The target is the DUF7674 domain-containing protein from *Blastopirellula marina*, possibly a single domain of it. Every structure and outcome described here is computed; nothing has been put to the test at the bench.

Target sequence: MTLSAAEVIERIEATYPQLSSVLHDEIVEGLTHLQIAEFSRLTQQQIDEHDCDGFQRTCRLFIELWDNAVPAVINALNVSFLEHLVFEDETILRRWAYDGMPERMRVAYEEMQLHNRRIHGQENA

Starting design, an 82-residue minibinder: SPEEESQRIIKEVRAILDEAKRVGNSLDSSLAEVESLYGKLEAMIEKLQGYPGDKLLQRMIKVHQQARAVIYKFMLTARANQ

Predicted structure:
């Protein structure tokens, strides 16, 4: 349990330097969930463009961060990265990414989807 | 003056976004704290609409909307745990 929010962002930036300007925007700096959402947006582009090598690299990076970040940042990785990913739509072009995702990520993704449906139904009830 | 008003608003924005940073980096914020922050974000989004010619303040609308979406999720989770 060793990576701070800043260290997590630094590792994302090291892997994806094209994110440097958006991650270090003066207004966004320190808003960890918003910074991690930018990482999810890049990842969604990999999924949508069928960038298998990129997505596999992203999954390896995500697991490394997930296993080593402080708890508040693990929460941000769950709700602002993993939960943001879209695999289910009318096209089959995204199934390759869902099927290629490490099982740990896929299980957590599905558990979050079930939890969100329960919470949403609870708010509406 | 217009300059003094702009400085006052930027100070308010920074305070709200600093609060959002603390809440987002914490797992133990109370429901009351999260609900208060959600209300502040909503109020500031509306207030910033009143300054359409100020490019910096208009950028702050988007950041507040993004923060509001995150805080909304914190709120739903906290309510479900009561």
């Amino acid at each position: 349990m060793t990576l701070s929010a800043a260290e997590v962002i630094e590792r994302i930036e090291a892997t994806y330097p094209q994110l440097s300007s958006v991650l270090h925007d003066e207004i966004v700096e320190g808003l960890t969930h918003l910074q991690i959402a930018e990482f999810s947006r890049l990842t969604q582009q990999q999924i949508d463009e069928h960038d298998c090598d990129g997505f596999q690299r992203t999954c390896r990076l995500f697991i490394e961060l997930w296993d080593n970040a402080v708890p508040a940042v693990i929460n941000a990785l769950n709700v602002s990265f993993l939960e943001h990913l879209v695999f289910e739509d009318e096209t089959i072009l995204r199934r390759w990414a869902y099927d290629g995702m490490p099982e740990r990520m896929r299980v957590a993704y599905e558990e979050m989807q079930l939890h969100n449906r329960r919470i949403h139904g609870q708010e509406n009830a | 003056s217009p300059e003094e008003e702009s400085q006052r608003i930027i100070k308010e924005v920074r305070a709200i976004l600093d609060e959002a940073k603390r809440v987002g980096n914490s797992l133990d914020s109370s429901l009351a704290e999260v609900e208060s922050l959600y209300g502040k974000l909503e109020a500031m989004i509306e207030k910033l609409q009143g300054y359409p010619g100020d490019k910096l303040l208009q950028r702050m609308i988007k950041v507040h909307q993004q923060a509001r979406a995150v805080i909304y999720k914190f709120m739903l989770t906290a309510r479900a745990n009561q």

The starting design approaches the target mainly with helices 1 and 3. In the middle of the modelled interface, the binder's Met60 and Val63 rest against the target's Ile27, Gln66 against Leu34, and Val70 and Phe74 against His33. Leu27, in a loop of the binder, covers the target's Pro71, Ala72 and Asn75. Polar contacts surround these: the binder's Lys21 and Asn25 hydrogen-bond to the target's Glu29 and Thr32, while its Arg59, Lys73 and Arg79 form salt bridges with Asp25, Glu83 and Glu123.

Each round makes one mutation in the incumbent, the best design so far. A mutation is kept only if the prediction favors it.

## Round 1: glutamine 66 to isoleucine

Gln66 sits on the binder's helix 3, its side chain lying against the target's Leu34. The mutation replaces a polar amide with a branched hydrocarbon.

The complex between the target and the glutamine 66 to isoleucine variant is predicted to bind far less tightly than the incumbent, which stays. The model finds no placement it trusts, so no new contacts can be read. Isoleucine should be at home beside a leucine, so the contacts alone do not explain this result.

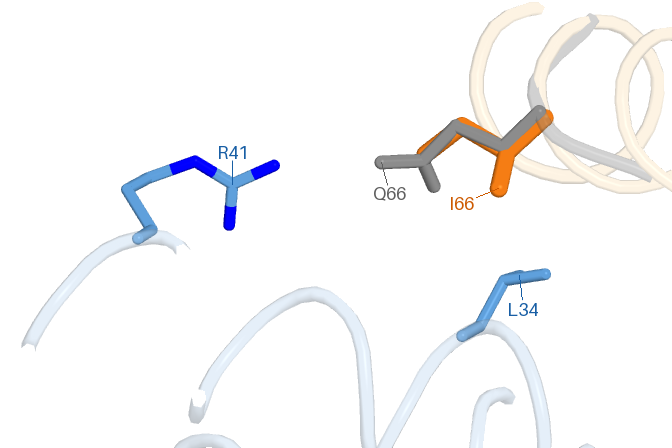
Glutamine 66 to isoleucine, with the old side chain in gray, the new one in orange and the target's Leu34 and Arg41 in blue; the variant is laid onto the earlier design's pose. The close-ups each come from a single predicted structure, whose polar contacts are dashed; the text goes by what most predictions agree on, which may be fewer bonds.

## Round 2: valine 70 to threonine

Val70, one turn further along helix 3, touches the target's His33. Threonine is almost the same size but swaps a methyl group for a hydroxyl.

Following valine 70 to threonine, predicted binding to the target is greatly reduced, and the incumbent is unchanged. The modelled complex is no longer well defined. Since size hardly changes, the likely reason is polarity: this contact seems to need a fully nonpolar side chain.

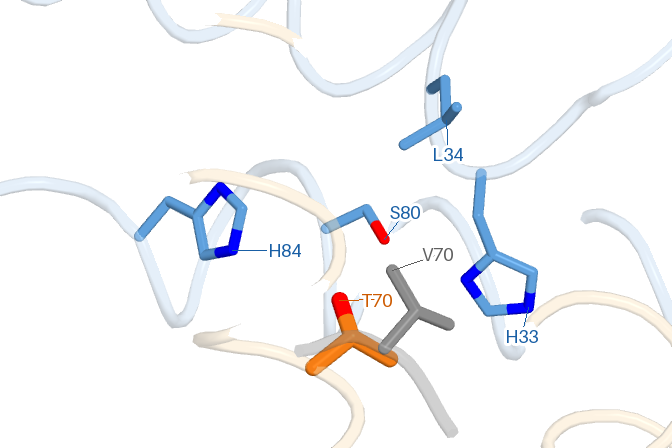
Close-up of valine 70 to threonine with the target's His33, Leu34, Ser80 and His84.

## Round 3: leucine 76 to tyrosine

Leu76, toward the end of helix 3, lies against the target's Ile119 and Glu123. Tyrosine is larger, aromatic and carries a hydroxyl.

The leucine 76 to tyrosine variant's predicted grip on the target is much looser than before, so leucine stays. No reliable arrangement emerges for the new side chain. The added bulk may simply not fit here.

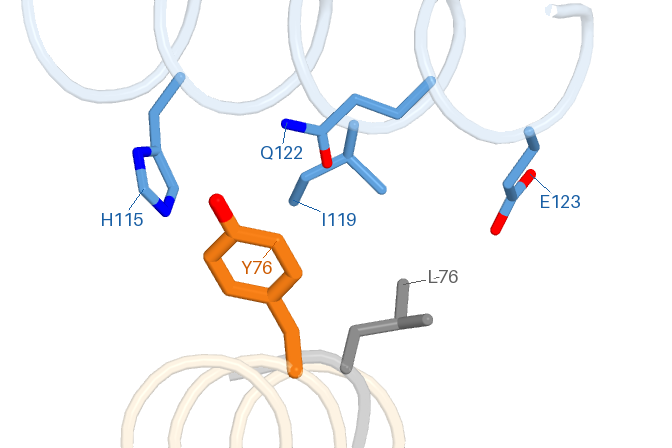
Close-up of leucine 76 to tyrosine with the target's His115, Ile119, Gln122 and Glu123.

## Round 4: serine 26 to glycine

Ser26 is in the loop after helix 1 and makes only slight contact with the target's Ala72. Glycine removes its small side chain altogether.

The complex between the target and the serine 26 to glycine variant is expected to bind far less tightly than the incumbent, which carries on. The model cannot settle on a bound arrangement. So little contact is lost that the interface does not account for the drop; glycine's greater backbone flexibility in this loop is one possibility.

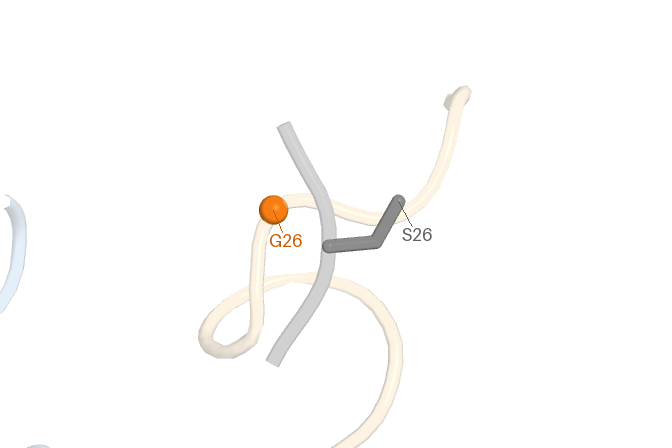
Close-up of serine 26 to glycine, where no target residue is close enough to be drawn.

## Round 5: lysine 21 to methionine

Lys21, on helix 1, does two jobs. Its side chain hydrogen-bonds to the backbone of the target's Glu29 and also lies along Gly30 and Leu31. Methionine is similarly long and flexible but has no charge.

Following lysine 21 to methionine, computed binding to the target is sharply reduced, and lysine is retained. The variant's placement is too uncertain to show new contacts. Methionine could still cover Leu31, but it cannot replace the amine's hydrogen bond, which probably matters here.

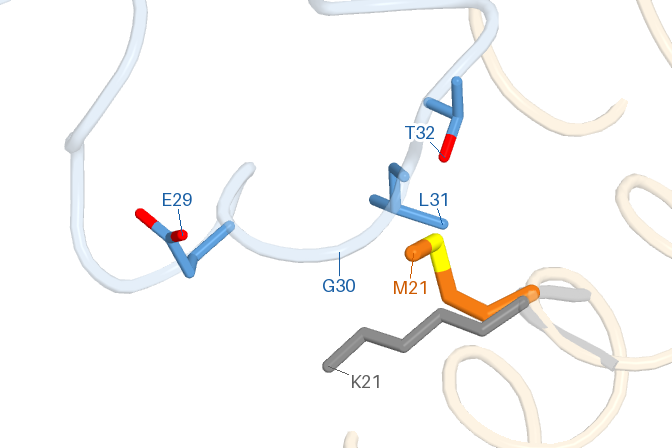
Close-up of lysine 21 to methionine, laid onto the earlier design's pose, with the target's Glu29, Gly30, Leu31 and Thr32.

## Round 6: valine 63 to leucine

Val63, on helix 3, rests against the target's Ile27. Leucine keeps the greasy character and adds one carbon.

The valine 63 to leucine variant's modelled grip on the target is far looser than before, and the incumbent stands. Its bound position cannot be assigned with any certainty. As both residues are hydrophobic, the likelier trouble is size or shape: the space beside Ile27 may already be full.

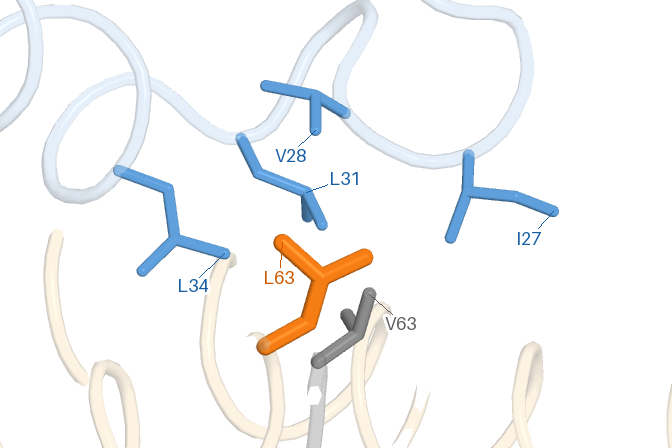
Close-up of valine 63 to leucine with the target's Ile27, Val28, Leu31 and Leu34.

## Round 7: leucine 27 to isoleucine

Leu27 is the loop residue that covers the target's Pro71, Ala72 and Asn75. Isoleucine has the same atoms, branched closer to the backbone.

The complex between the target and the leucine 27 to isoleucine variant is predicted to bind much less tightly than the incumbent, so leucine remains. Here the new contacts are visible: isoleucine still meets Pro71 and Ala72 but loses Asn75. With size and polarity matched, the difference in shape probably costs the contact.

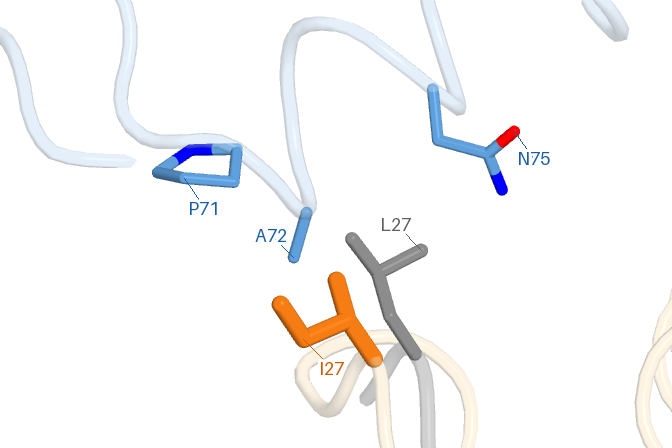
Close-up of leucine 27 to isoleucine with the target's Pro71, Ala72 and Asn75.

## Round 8: asparagine 25 to threonine

Asn25, near the end of helix 1, hydrogen-bonds to the target's Thr32. Threonine is also polar, but offers a hydroxyl in place of an amide.

Following asparagine 25 to threonine, predicted binding to the target is strongly reduced, and asparagine is kept. The model gives no dependable view of the new contacts. Threonine can form hydrogen bonds too, but its shorter polar group may not reach Thr32 in the same way.

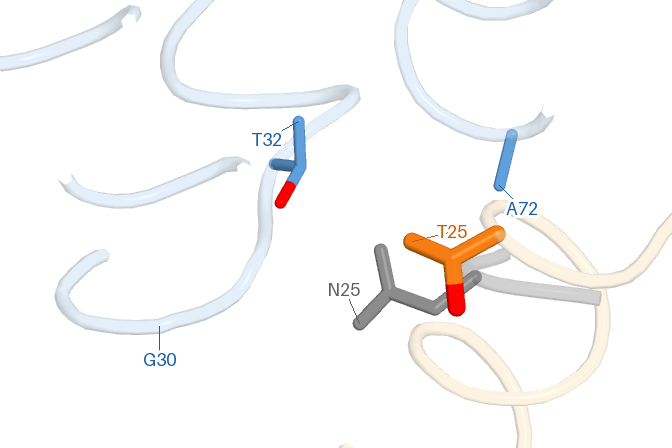
Close-up of asparagine 25 to threonine with the target's Gly30, Thr32 and Ala72.

## Round 9: arginine 79 to phenylalanine

Arg79, near the binder's C-terminal end, forms a salt bridge with the target's Glu123. Phenylalanine trades that positive charge for an aromatic ring.

The arginine 79 to phenylalanine variant's expected grip on the target is much looser than before, and arginine stays. No trustworthy placement is found. A neutral ring cannot pair with Glu123, so the lost charge is the likely cost.

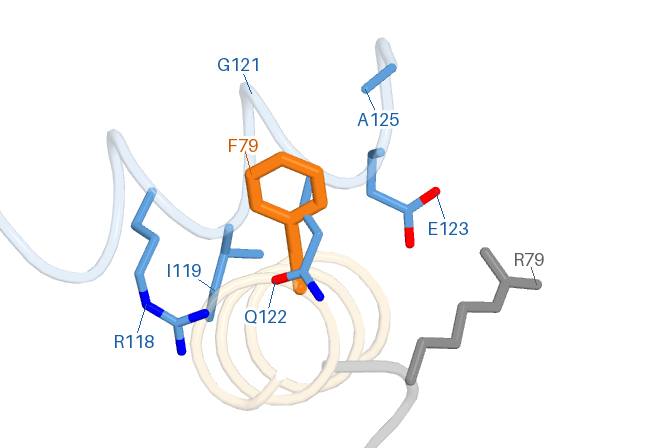
Close-up of arginine 79 to phenylalanine, laid onto the earlier design's pose, with the target's Arg118, Ile119, Gly121, Gln122, Glu123 and Ala125.

## Round 10: leucine 17 to glutamate

Leu17, on helix 1, only grazes the target's Ile27 and Leu31. Glutamate brings a negative charge to that greasy neighborhood.

The complex between the target and the leucine 17 to glutamate variant is modelled as binding far less tightly than the incumbent, which is unchanged. Where the variant would sit remains unclear. A charge beside two hydrophobic residues is a poor match, which probably contributes.

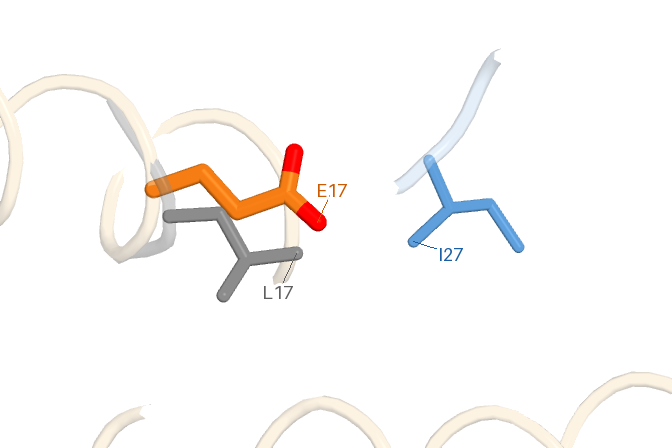
Close-up of leucine 17 to glutamate, laid onto the earlier design's pose, with the target's Ile27.

## Round 11: leucine 76 to aspartate

This round returns to Leu76 and its contacts with the target's Ile119 and Glu123. Aspartate is shorter than leucine and negatively charged.

Following leucine 76 to aspartate, computed binding to the target is greatly reduced, and leucine holds its place. The prediction yields no firm set of contacts. Aspartate offers Ile119 little hydrophobic surface and should repel Glu123. With the tyrosine result, this suggests a nonpolar side chain of moderate size.

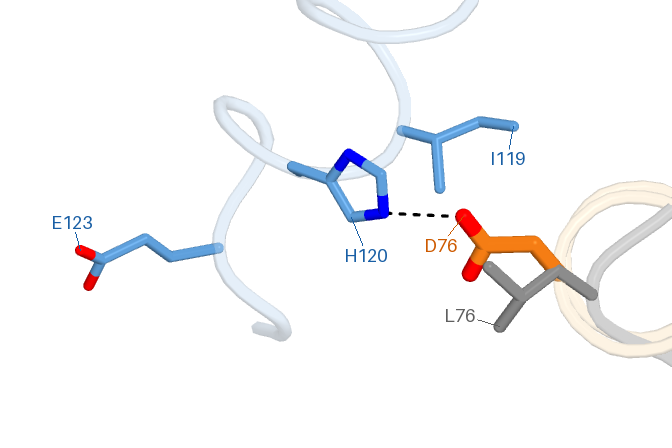
Close-up of leucine 76 to aspartate with the target's Ile119, His120 and Glu123.

## Round 12: leucine 27 to glutamine

Leu27 is tested again at its contact with the target's Pro71, Ala72 and Asn75. Glutamine is of similar length but ends in a polar amide.

The leucine 27 to glutamine variant's predicted grip on the target is far looser than before, so the incumbent keeps leucine. This time the model cannot place the complex reliably. An amide is poorly suited to Pro71 and Ala72, and any pairing with Asn75 evidently does not compensate in the prediction.

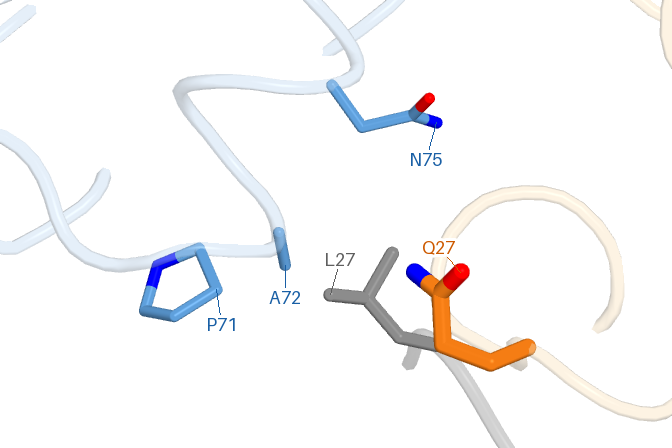
Close-up of leucine 27 to glutamine with the target's Pro71, Ala72 and Asn75.

## Round 13: alanine 80 to glutamine

Ala80, close to the end of helix 3, comes just within reach of the target's Ile119 and Gln122. Glutamine is much longer and polar.

The complex between the target and the alanine 80 to glutamine variant is expected to bind much less tightly than the incumbent, and alanine is retained. No clear bound state is predicted. The larger side chain may crowd a spot where alanine only just fits.

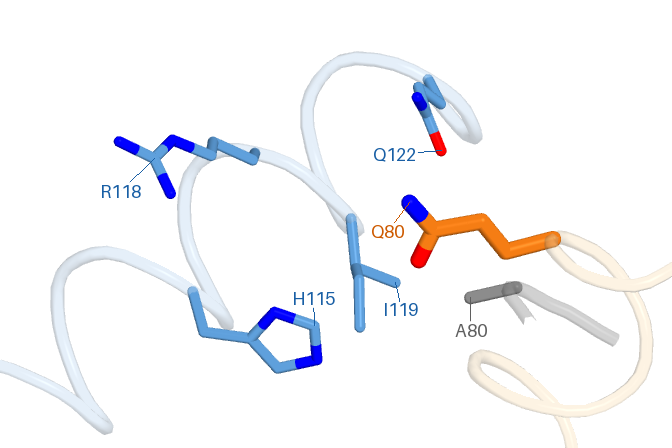
Close-up of alanine 80 to glutamine with the target's His115, Arg118, Ile119 and Gln122.

## Round 14: glycine 24 to arginine

Gly24, on helix 1, has no side chain; its own backbone hydrogen-bonds to the target's His33. Arginine adds a long, charged side chain.

Following glycine 24 to arginine, modelled binding to the target is severely reduced, and glycine remains. The variant's contacts cannot be resolved. The backbone itself is still there to bond, so the likely problem is making room for arginine at such a close approach.

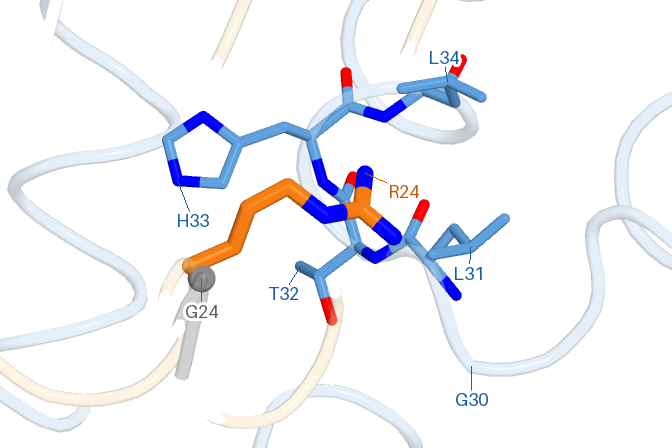
Close-up of glycine 24 to arginine, laid onto the earlier design's pose, with the target's Gly30, Leu31, Thr32, His33 and Leu34.

## Round 15: lysine 73 to glycine

Lys73, on helix 3, hydrogen-bonds through its side chain to the backbone of the target's Val79 and forms a salt bridge with Glu83. Glycine removes the whole side chain.

The lysine 73 to glycine variant's computed grip on the target is much looser than before, and lysine stays. The model has no settled answer for how this variant binds. Without the amine, neither polar contact can form, which is the simplest explanation.

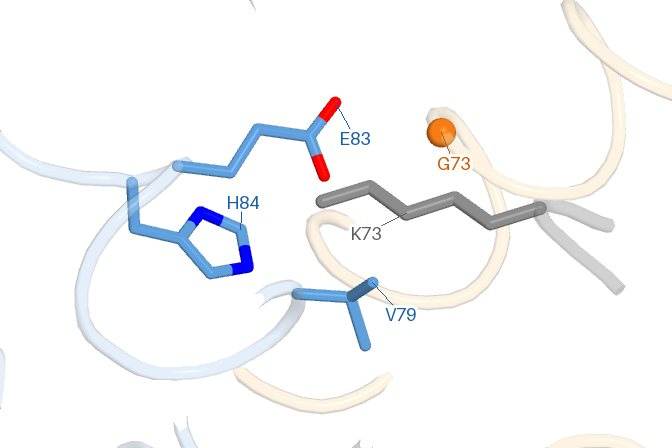
Close-up of lysine 73 to glycine with the target's Val79, Glu83 and His84.

## Round 16: arginine 79 to histidine

Arg79 and its salt bridge with the target's Glu123 come up once more. Histidine is shorter and mostly uncharged at neutral pH.

The complex between the target and the arginine 79 to histidine variant is predicted to bind far less tightly than the incumbent, which keeps arginine. Again, no binding arrangement stands out. Like phenylalanine, histidine lacks arginine's dependable positive charge, the likely shortfall opposite Glu123.

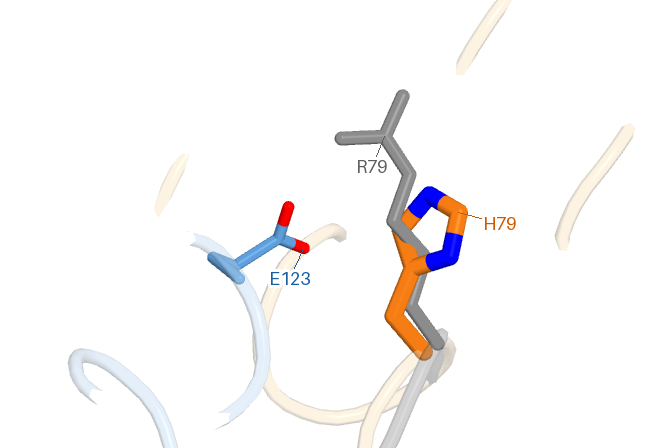
Close-up of arginine 79 to histidine, laid onto the earlier design's pose, with the target's Glu123.

## Round 17: lysine 73 to proline

Lys73 is changed a second time, with the same contacts to the target's Val79 and Glu83 at stake. Proline has no amine and is a poor fit within a helix.

Following lysine 73 to proline, expected binding to the target is drastically reduced, and the incumbent continues as it was. The modelled position is not reliable. Proline may disturb the helix, but glycine fared badly as well, so losing the amine is the reason that covers both.

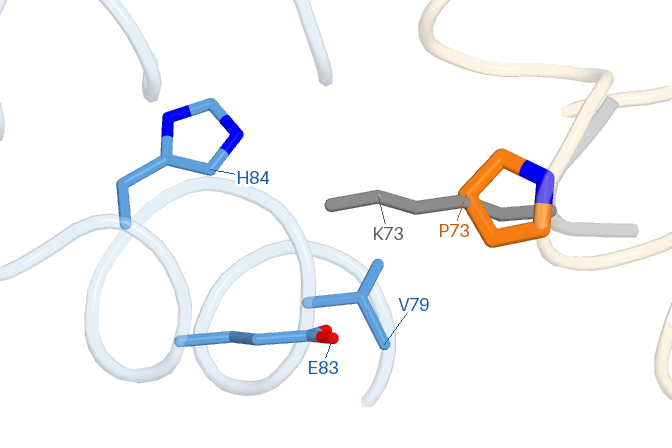
Close-up of lysine 73 to proline, laid onto the earlier design's pose, with the target's Val79, Glu83 and His84.

## Round 18: arginine 14 to tryptophan

Arg14, on helix 1, has no steady contact with the target. Tryptophan replaces its charge with a large aromatic surface.

The arginine 14 to tryptophan variant's predicted grip on the target is tighter than before. It becomes the new incumbent, and Trp14 is carried forward. The new side chain lies against the target's Ile27, and the binder's Arg59 gains a salt bridge with Glu26. Broad hydrophobic contact with Ile27 probably helps, though the Arg59 contact may share the credit.

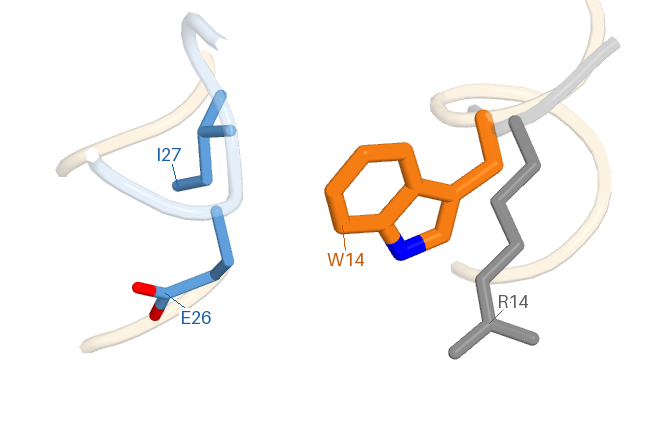
Close-up of arginine 14 to tryptophan with the target's Glu26 and Ile27.

## Round 19: alanine 67 to valine

Ala67, on helix 3 of the Trp14 design, makes only light contact with the target's Leu34. Valine adds two methyl groups.

The complex between the target and the alanine 67 to valine variant is predicted to bind more tightly than the incumbent. Val67 is kept alongside Trp14. It now rests against both Leu31 and Leu34, and the extra hydrophobic surface is the likely reason.

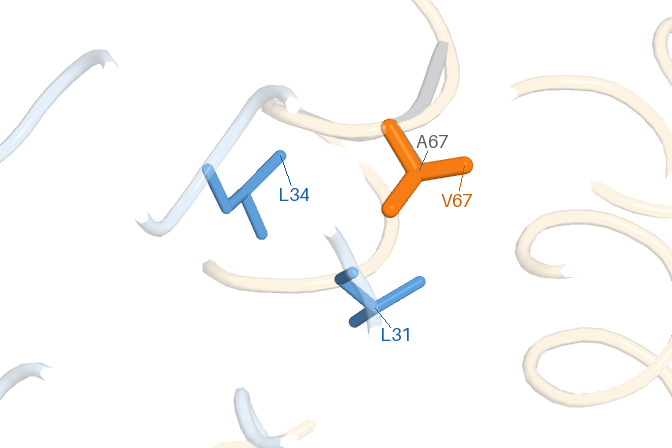
Close-up of alanine 67 to valine with the target's Leu31 and Leu34.

## The final design

The overall best design is the start plus two mutations, arginine 14 to tryptophan and alanine 67 to valine. Its binding is predicted to be far better than the start's, with a well-defined interface.

Final design: SPEEESQRIIKEVWAILDEAKRVGNSLDSSLAEVESLYGKLEAMIEKLQGYPGDKLLQRMIKVHQQVRAVIYKFMLTARANQ

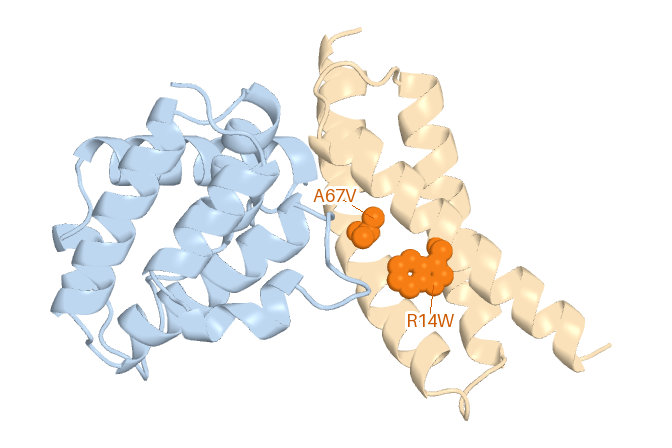
The whole final complex, with the target in pale blue, the binder in pale orange and the side chains that differ from the start as orange spheres.

## What this target wants from a binder

The predictions favor a hydrophobic core over the target's Ile27, Leu31 and Leu34. Tryptophan at 14 and valine at 67 extend it, while methionine at 60 and valine at 63 already contribute. More bulk is not always better: leucine at 63 fares badly. Position 66 is a caution too, since isoleucine fails there for no clear reason.

Beside this core, the predictions favor valine over threonine at 70, against His33, and leucine at 27, over Pro71 and Ala72. At 76, against Ile119, leucine is preferred to both a larger aromatic and a small acid.

Around the edge, polar side chains need to match their partners. Lysine at 21 suits the backbone of Glu29, asparagine at 25 suits Thr32, and lysine at 73 suits Glu83. Arginine at 79 outperforms both replacements, although its salt bridge with Glu123 is absent from the final model, so its role is less certain.

What to avoid, on these predictions, is a negative charge at 17 or 76, a long side chain at 24 or 80, and glycine at 26. The most promising openings are positions that touch the target little or not at all but lie near exposed hydrophobic residues, as 14 and 67 did. Even there the side chain must suit its surroundings, as glutamate at 17 shows.